# Fitting a nanobody to a putative Se/S carrier protein

How can a nanobody's loops satisfy a surface where charged side chains, oily side chains and exposed backbone lie close together? Covering the oily groups is favorable, but polar groups that lose their water need new partners. This is the problem posed by a helix and neighboring strand in a putative Se/S carrier protein-like domain-containing protein from Eubacteriales.

The target sequence, possibly one domain of the protein: MEKVFYVLFNNHENGLKLNSKLKENGLQSMISPTPRSLSKCCGISLIVEENELDEVRRVVEENDIEIITIESIERDINPNRDRYC

The starting nanobody: QVQLVESGGGLVQAGGSLRLSCAASGFLPSIFVMAWFRRAPGKEREFVAAIGLATGRTYYADSVKGRFTISRDHAKNTVSLQMNSLRPEDTAVYYCAAAVRSRPRLTDPGEYKYWGQGTRVTVSA

The predicted pose of the binder on its target:
């Protein structure tokens, strides 16, 4: 079982700002469609690394970036090309 | 999801000290801020102190600034409130709270998703 960590936000601008700041700090991030199980708001989110979560939260707080929360999904190793739609 | 359990409440004389602790369990990566609120008899909940879990940045209500210190023990997933120079008006049930939003309005109880059951603090004259 593998966990995937998503940063959720209310609007696209905050997500893009966070992505940029994470890369400036040498942290991994990937813009991704938000899984239906996690989103009630914005259709995109950021995938981040579990071992970098403390640094991710630090970047969010230091730059006063507004996010809704960080969530995780356990991922099955079954390849399914349409699972995000 | 997240559970919060307070401890350390009790009876203390005015001028005394008491240390409250809040143990957090569950999915902790979602928590950005932990805070203490208190409810005195017949009053609404009021903000006491907050700490940002990533940066350690602290905030205090004016009524407790200089007397109370909020701190965290990252290794034990606990937040503590050291209360010094206690006064009878500090008598209340103290609640630990956690916010999942990165920039909550710190003094607004509605911004906090998780709450403990409270611990009673009584300061006798």
């Amino acid at each position: 079982m593998e966990k995937v960590f998503y940063v959720l936000f209310n609007n696209h601008e905050n997500g893009l700002k966070l992505n940029s700041k994470l890369k400036e700090n040498g942290l991994q991030s990937m813009i991704s469609p938000t899984p239906r199980s996690l989103s009630k708001c914005c259709g995109i989110s950021l995938i981040v690394e579990e071992n970098e979560l403390d640094e991710v939260r630090r970047v969010v707080e230091e730059n006063d970036i507004e996010i809704i929360t960080i969530e995780s999904i356990e991922r099955d190793i079954n390849p399914n090309r349409d699972r995000y739609c | 999801q997240v559970q919060l359990v307070e401890s350390g409440g009790g009876l203390v004389q005015a001028g005394g000290s008491l240390r409250l602790s809040c143990a957090a369990s569950g999915f902790l990566p979602s928590i950005f801020v932990m805070a203490w609120f208190r409810r005195a008899p017949g009053k609404e909940r009021e903000f006491v102190a907050a700490i940002g879990l990533a940066t350690g940045r602290t905030y205090y209500a004016d009524s407790v600034k200089g007397r109370f210190t909020i701190s965290r023990d990252h290794a034990k997933n606990t937040v503590s409130l050291q209360m010094n120079s206690l006064r009878p008006e500090d008598t209340a049930v103290y609640y630990c709270a956690a916010a999942v939003r990165s920039r909550p309005r710190l003094t607004d109880p509605g911004e906090y998703k998780y709450w403990g059951q409270g611990t009673r603090v009584t300061v006798s004259a």

All structures and binding effects here are computed predictions, not measurements. Residues are numbered sequentially along each chain, without an antibody numbering scheme. Each candidate is built from and compared with the current lead, initially the starting nanobody.

## 1. S30N+G52R

Would the S30N+G52R candidate bind better or worse than the current lead? Worse, by prediction. Binder Ser30 in CDR1 grazes target Thr69 and Ile70, while Gly52 in CDR2 just reaches target Glu61. The candidate cannot be placed reliably, so contacts do not explain the loss, and it is dropped.

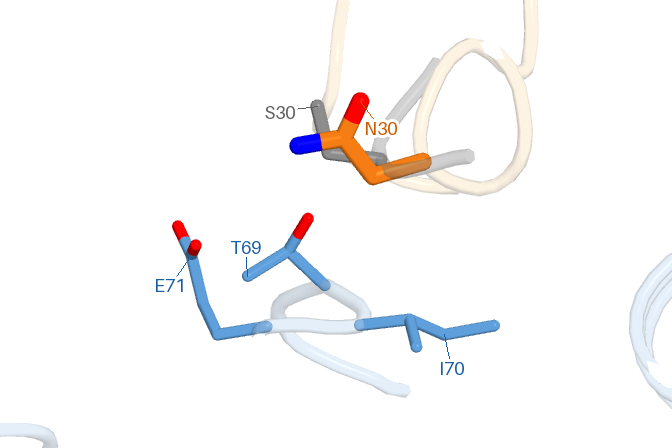
S30N near target Thr69, Ile70 and Glu71, with the old side chain gray, the new one orange and target residues blue. The close-ups each come from a single predicted structure, whose polar contacts are dashed; the text goes by what most predictions agree on, which may be fewer bonds.

## 2. F27Y+T55Q+R103Y

Does F27Y+T55Q+R103Y help or harm binding? It harms predicted binding. In the current lead, Phe27 rests against target Phe5 and Glu71, Thr55 hydrogen-bonds to target Glu61, and Arg103 in CDR3 lies against target Asp64 and Glu66. All three loops change and no dependable pose emerges, so no single replacement takes the blame.

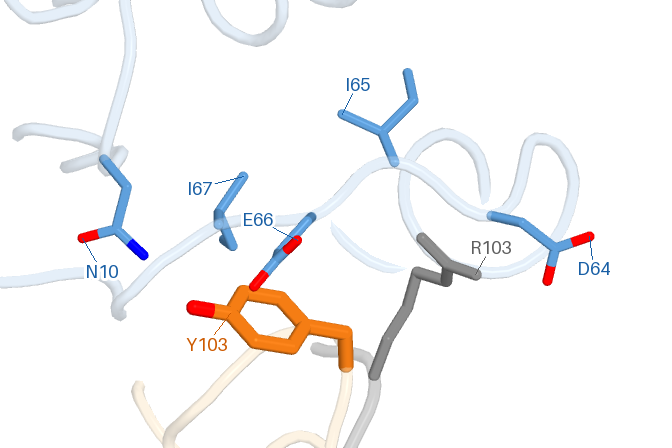
R103Y laid onto the earlier design's pose, near target Asp64 and Glu66.

## 3. P29F+S30L+R103N

Is binding better after P29F+S30L+R103N, or not? No, it is predicted to be worse. Binder Pro29, against target Leu53, and its neighbor Ser30 give way to larger oily residues, while binder position 103 loses its positive charge beside target Asp64 and Glu66. Crowding or lost attraction could contribute, but the candidate's position is too uncertain to tell.

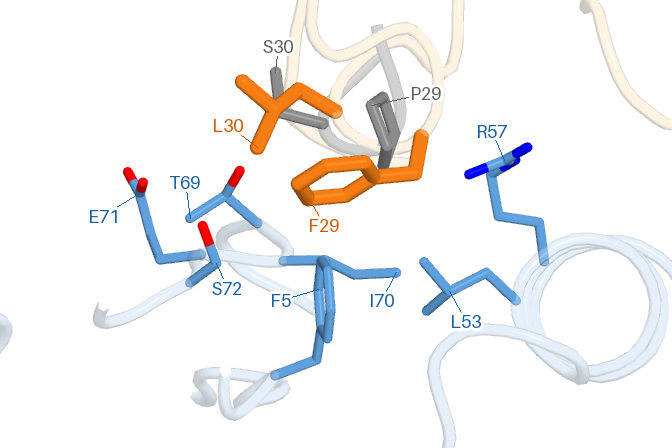
P29F+S30L near target Phe5, Leu53, Arg57 and Ile70.

## 4. S102Y

Suppose S102Y is swapped in: is that an upgrade? No, a predicted downgrade. Binder Ser102 hydrogen-bonds to the backbone of target Ile65 and Ile67. Tyrosine also has a hydroxyl, but carries it beyond a bulky ring, probably too far out to keep those bonds. The candidate has no reliable pose, and the starting design remains the current lead.

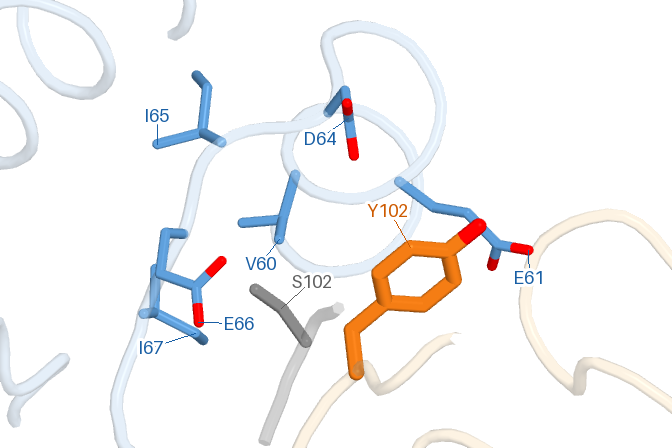
S102Y near target Ile65, Glu66 and Ile67.

## 5. G52Y

Does G52Y weaken the interaction? No, the modelled interaction tightens. Where binder Gly52 hardly reaches target Glu61, Tyr52 lies against it. The ring plausibly fills open space along the glutamate's hydrocarbon stem. G52Y is carried forward in the current lead.

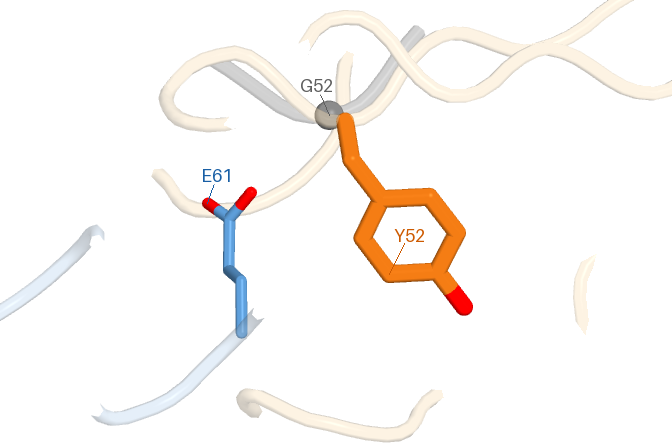
G52Y beside target Glu61.

## 6. A54N+R101F

If A54N+R101F were made, would binding suffer? Yes, predicted binding suffers badly. Binder Ala54 nestles among target Arg57, Arg58 and Glu61, with its backbone bonded to Glu61, and binder Arg101 forms a salt bridge with target Glu66. Asparagine may crowd the helix, and phenylalanine cannot form a salt bridge. No trustworthy pose shows what happens, and neither replacement is kept.

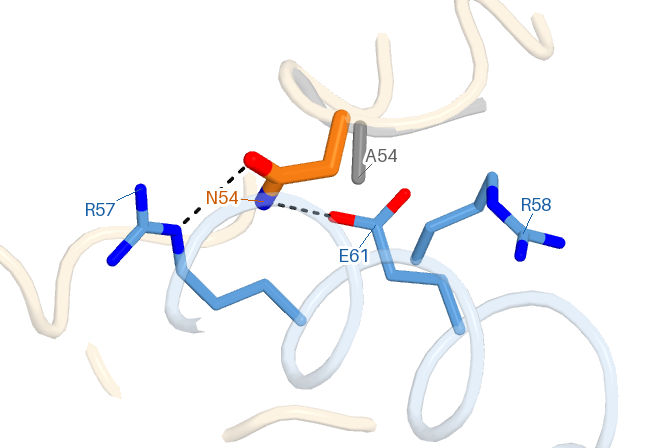
A54N near target Arg57, Arg58 and Glu61.

## 7. P29G+S30N+L53S

Would P29G+S30N+L53S bind better or worse than the current lead? Better, by prediction, and all three replacements are kept. Binder Gly29 gives up proline's contact with target Leu53 but retains a backbone hydrogen bond to target Arg57. Binder Asn30 now lies against target Ile70 and bonds to its backbone. Binder position 53 trades a faint contact with target Glu61 for a hydrogen bond to target Arg57.

Elsewhere in the binder, Phe27 reaches target Leu53, Val100 gains a backbone bond to target Thr69, and Ala54 stops packing against target Glu61. The credit cannot be divided. S30N also appears in losing candidate 1, so the accompanying replacements matter.

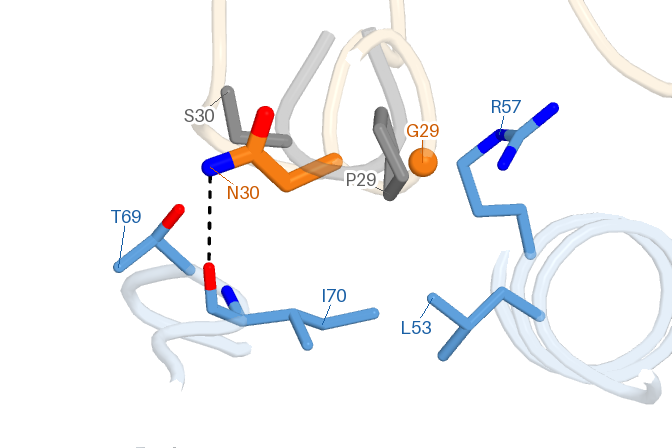
P29G+S30N near target Leu53, Arg57, Thr69 and Ile70.

## 8. G29Y+N30E+R101Y

Does G29Y+N30E+R101Y help or harm? It greatly harms predicted binding. Binder Tyr29 reaches target Phe5 and Leu53, but the backbone bond to target Arg57 disappears. Binder Glu30 loses the bond to target Ile70, as Val100 does to target Thr69. Binder Tyr101 lies against target Glu66 and Ile67, with a hydrogen bond replacing the salt bridge. The added packing apparently cannot repay these polar losses.

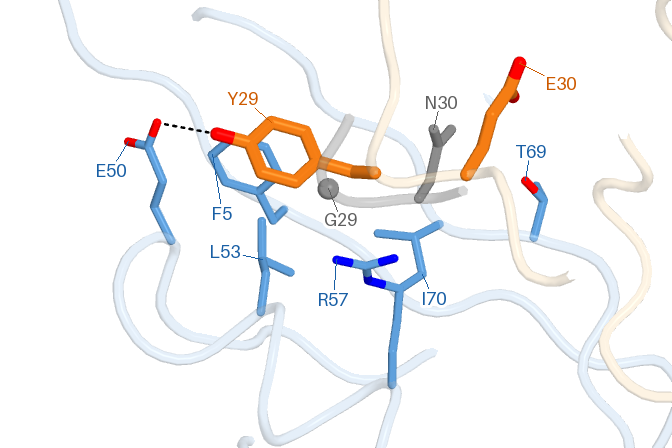
G29Y+N30E near target Phe5, Leu53, Arg57 and Ile70.

## 9. F32L+R101V

Is binding better after F32L+R101V? No, it is predicted to be far worse. Binder Phe32 spans target Arg57, Val60, Glu61 and Ile67, a patch that the smaller leucine may fill poorly. Binder Val101 also cannot keep the salt bridge to target Glu66. The candidate's placement is uncertain, leaving the cause open.

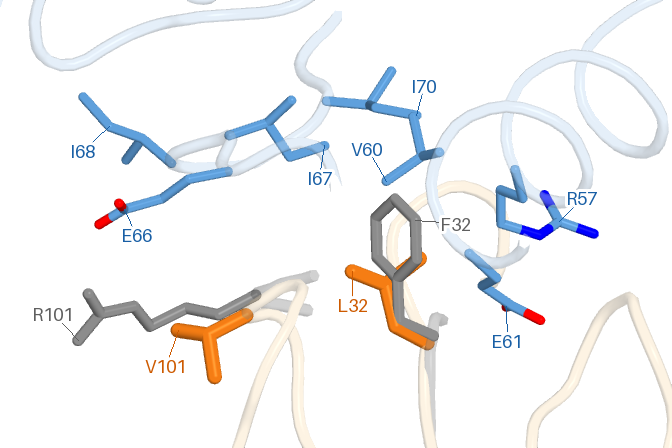
F32L+R101V near target Arg57, Val60, Glu61, Glu66 and Ile67.

## 10. S53D+R101A

Would swapping in S53D+R101A be an upgrade? Yes, a predicted upgrade, and it becomes the current lead. Binder Asp53 turns the hydrogen bond with target Arg57 into a salt bridge, and binder Ala54 shifts its packing from target Arg57 to Glu61. Binder Ala101 gives up the bridge to target Glu66 and only skims Ile67 and Ile68. The new charge pair may drive the gain, though neither replacement is tested alone.

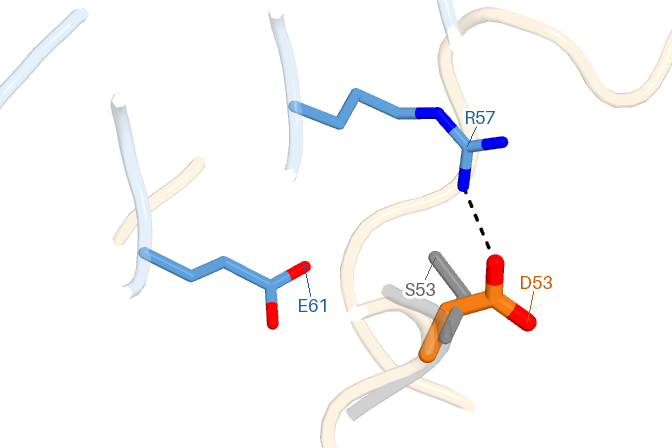
S53D near target Arg57 and Glu61.

## 11. V100H

Does V100H weaken the interaction? Yes, the modelled interaction weakens. Like valine, binder His100 lies against target Thr69 and bonds to it through its backbone, while binder Ala54 regains contact with target Arg57. These contacts do not explain the decline. Valine stays.

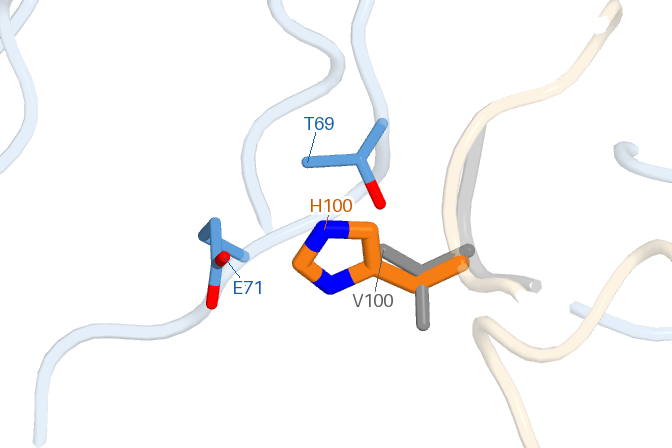
V100H near target Thr69 and Glu71.

## 12. Y52T

If Y52T were made, would binding suffer? No, it is expected to hold steady. Binder Thr52 only brushes target Glu61, where tyrosine packs against it. Ring packing alone is therefore an incomplete explanation for the earlier gain over glycine; perhaps either side chain steadies the loop. The current lead keeps Tyr52.

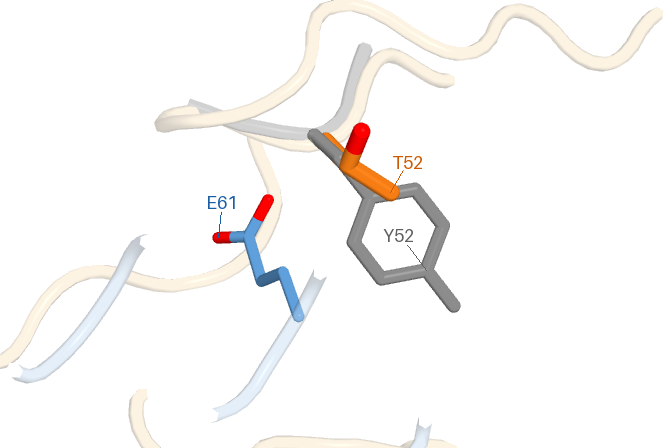
Y52T beside target Glu61.

## 13. G29T+R103K

Would G29T+R103K bind better or worse? Worse, in the prediction. Binder Arg103 now forms salt bridges with target Asp64 and Glu66, whereas lysine touches both but bridges only Asp64. Binder Thr29 keeps the backbone bond to target Arg57 and takes over Phe27's contact with target Leu53, and binder Ser102 loses its packing against target Ile67. Arginine's broad charged group may suit the acidic pair better, but either replacement could contribute.

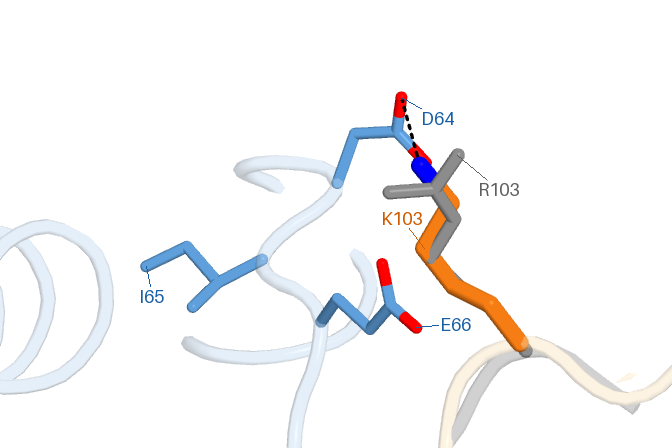
R103K near target Asp64, Ile65 and Glu66.

## 14. A101V+R103N

Does A101V+R103N help or harm? It harms predicted binding severely. Binder position 101 remains marginal, just reaching target Ile68, while binder Asn103 makes no lasting contact. Losing the salt bridges to target Asp64 and Glu66 is the likelier cause, although the replacements are not separated.

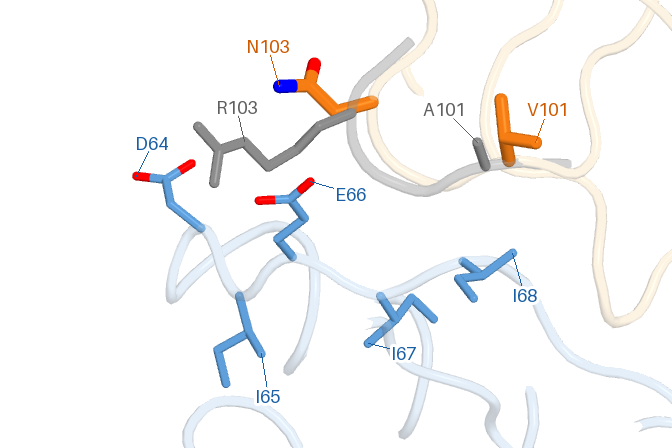
A101V+R103N near target Asp64, Glu66, Ile67 and Ile68.

## 15. F27S+I31K

Is binding better after F27S+I31K, or not? No, it is computed to be much worse. Serine removes the binder ring that covers target Phe5 and Leu53. Binder Ile31 bonds through its backbone to target Arg57, so lysine there could bring like charges together. Without a dependable pose, both explanations remain tentative.

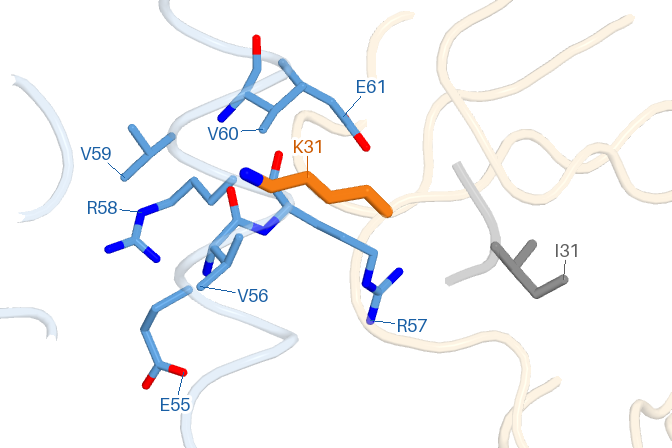
I31K laid onto the earlier design's pose, near target Arg57, Arg58 and Glu61.

## 16. R103Y

Suppose R103Y is swapped in alone: is that an upgrade? No, a large predicted downgrade, with no reliable placement. Neutral tyrosine cannot reproduce the salt bridges from binder Arg103 to target Asp64 and Glu66. This isolated replacement supports the inference that the acidic loop favors a positive partner.

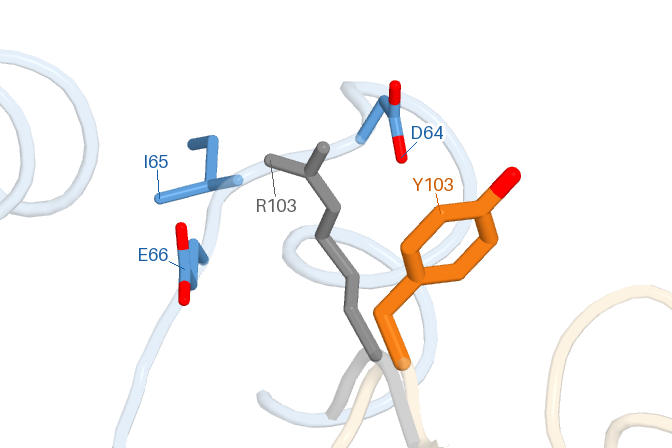
R103Y laid onto the earlier design's pose, near target Asp64, Ile65 and Glu66.

## 17. S102W

Does S102W weaken the interaction? Yes, the predicted interaction weakens sharply. Binder Trp102 spreads over target Val60, Glu61, Glu66 and Ile67 and bonds to the target backbone at Ile65 and Ile68, but loses serine's bond to Ile67. Binder Phe32, Val100 and Arg103 also lose packing against target Val60, Thr69 and Glu66, respectively. The large ring seems to gain its contacts at its neighbors' expense.

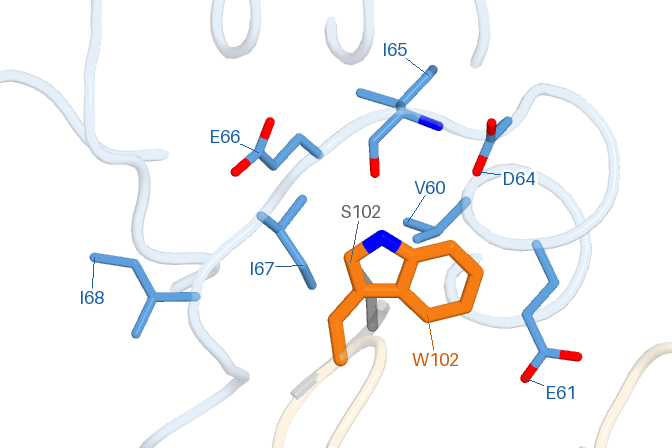
S102W near target Val60, Glu61, Ile65, Glu66 and Ile67.

## 18. A54D+R103I

If A54D+R103I were made, would binding suffer? Yes, it is predicted to suffer greatly. Binder Ala54 sits against target Arg58 and Glu61, where aspartate could be crowded or repelled by the glutamate. Binder Ile103 offers no charge to target Asp64 and Glu66. No credible pose distinguishes these effects, and the current lead stands.

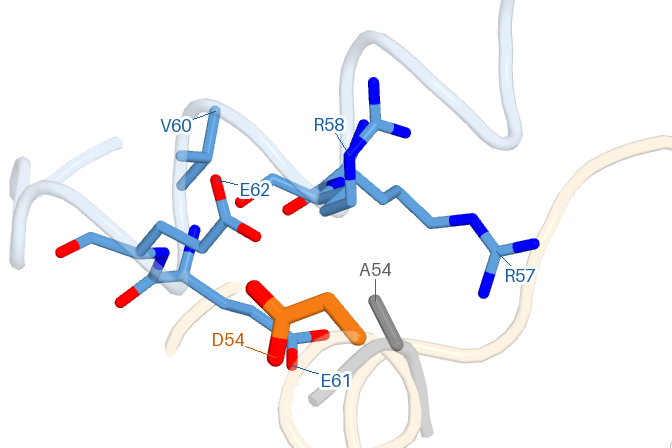
A54D laid onto the earlier design's pose, near target Arg58, Glu61 and Glu62.

## The resulting design

The best design is candidate 10, carrying P29G+S30N+G52Y+L53D+R101A relative to the start. Its predicted binding is far better than the starting nanobody's, and its interface is modelled with moderate confidence.

Its sequence: QVQLVESGGGLVQAGGSLRLSCAASGFLGNIFVMAWFRRAPGKEREFVAAIYDATGRTYYADSVKGRFTISRDHAKNTVSLQMNSLRPEDTAVYYCAAAVASRPRLTDPGEYKYWGQGTRVTVSA

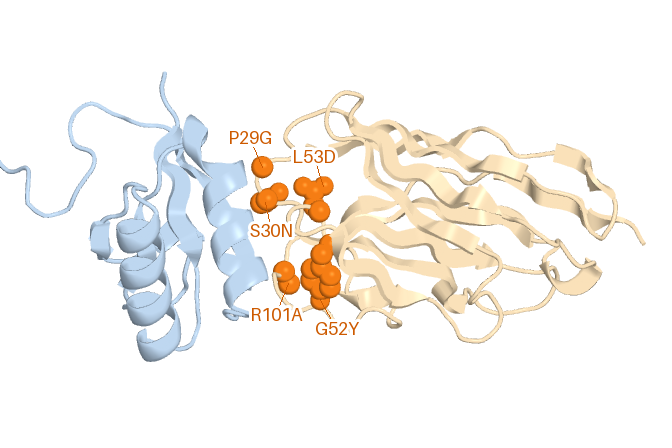
The final complex, with the target pale blue, the binder pale orange and side chains that differ from the start as orange spheres.

## What this target wants

The predictions favor complementary charges: binder Arg103 facing target Asp64 and Glu66, and binder Asp53 facing target Arg57. The evidence is firmer for Arg103, since every candidate replacing it fares worse. Along the target's strand and adjoining loop, they favor compact polar binder residues that bond to backbone, Ser102 and probably Asn30, with valine preferred to histidine at position 100. Binder position 101 can do without its salt bridge.

The favored binder also keeps aromatic Phe27 and Phe32 over oily patches, small Gly29 and Ala54 beside the helix, and Thr55 bonded to target Glu61, though these positions are changed only in combinations. At binder position 52, tyrosine and threonine serve about equally. The predictions argue against large rings at position 102, neutral residues at 103, and added bulk that costs existing hydrogen bonds.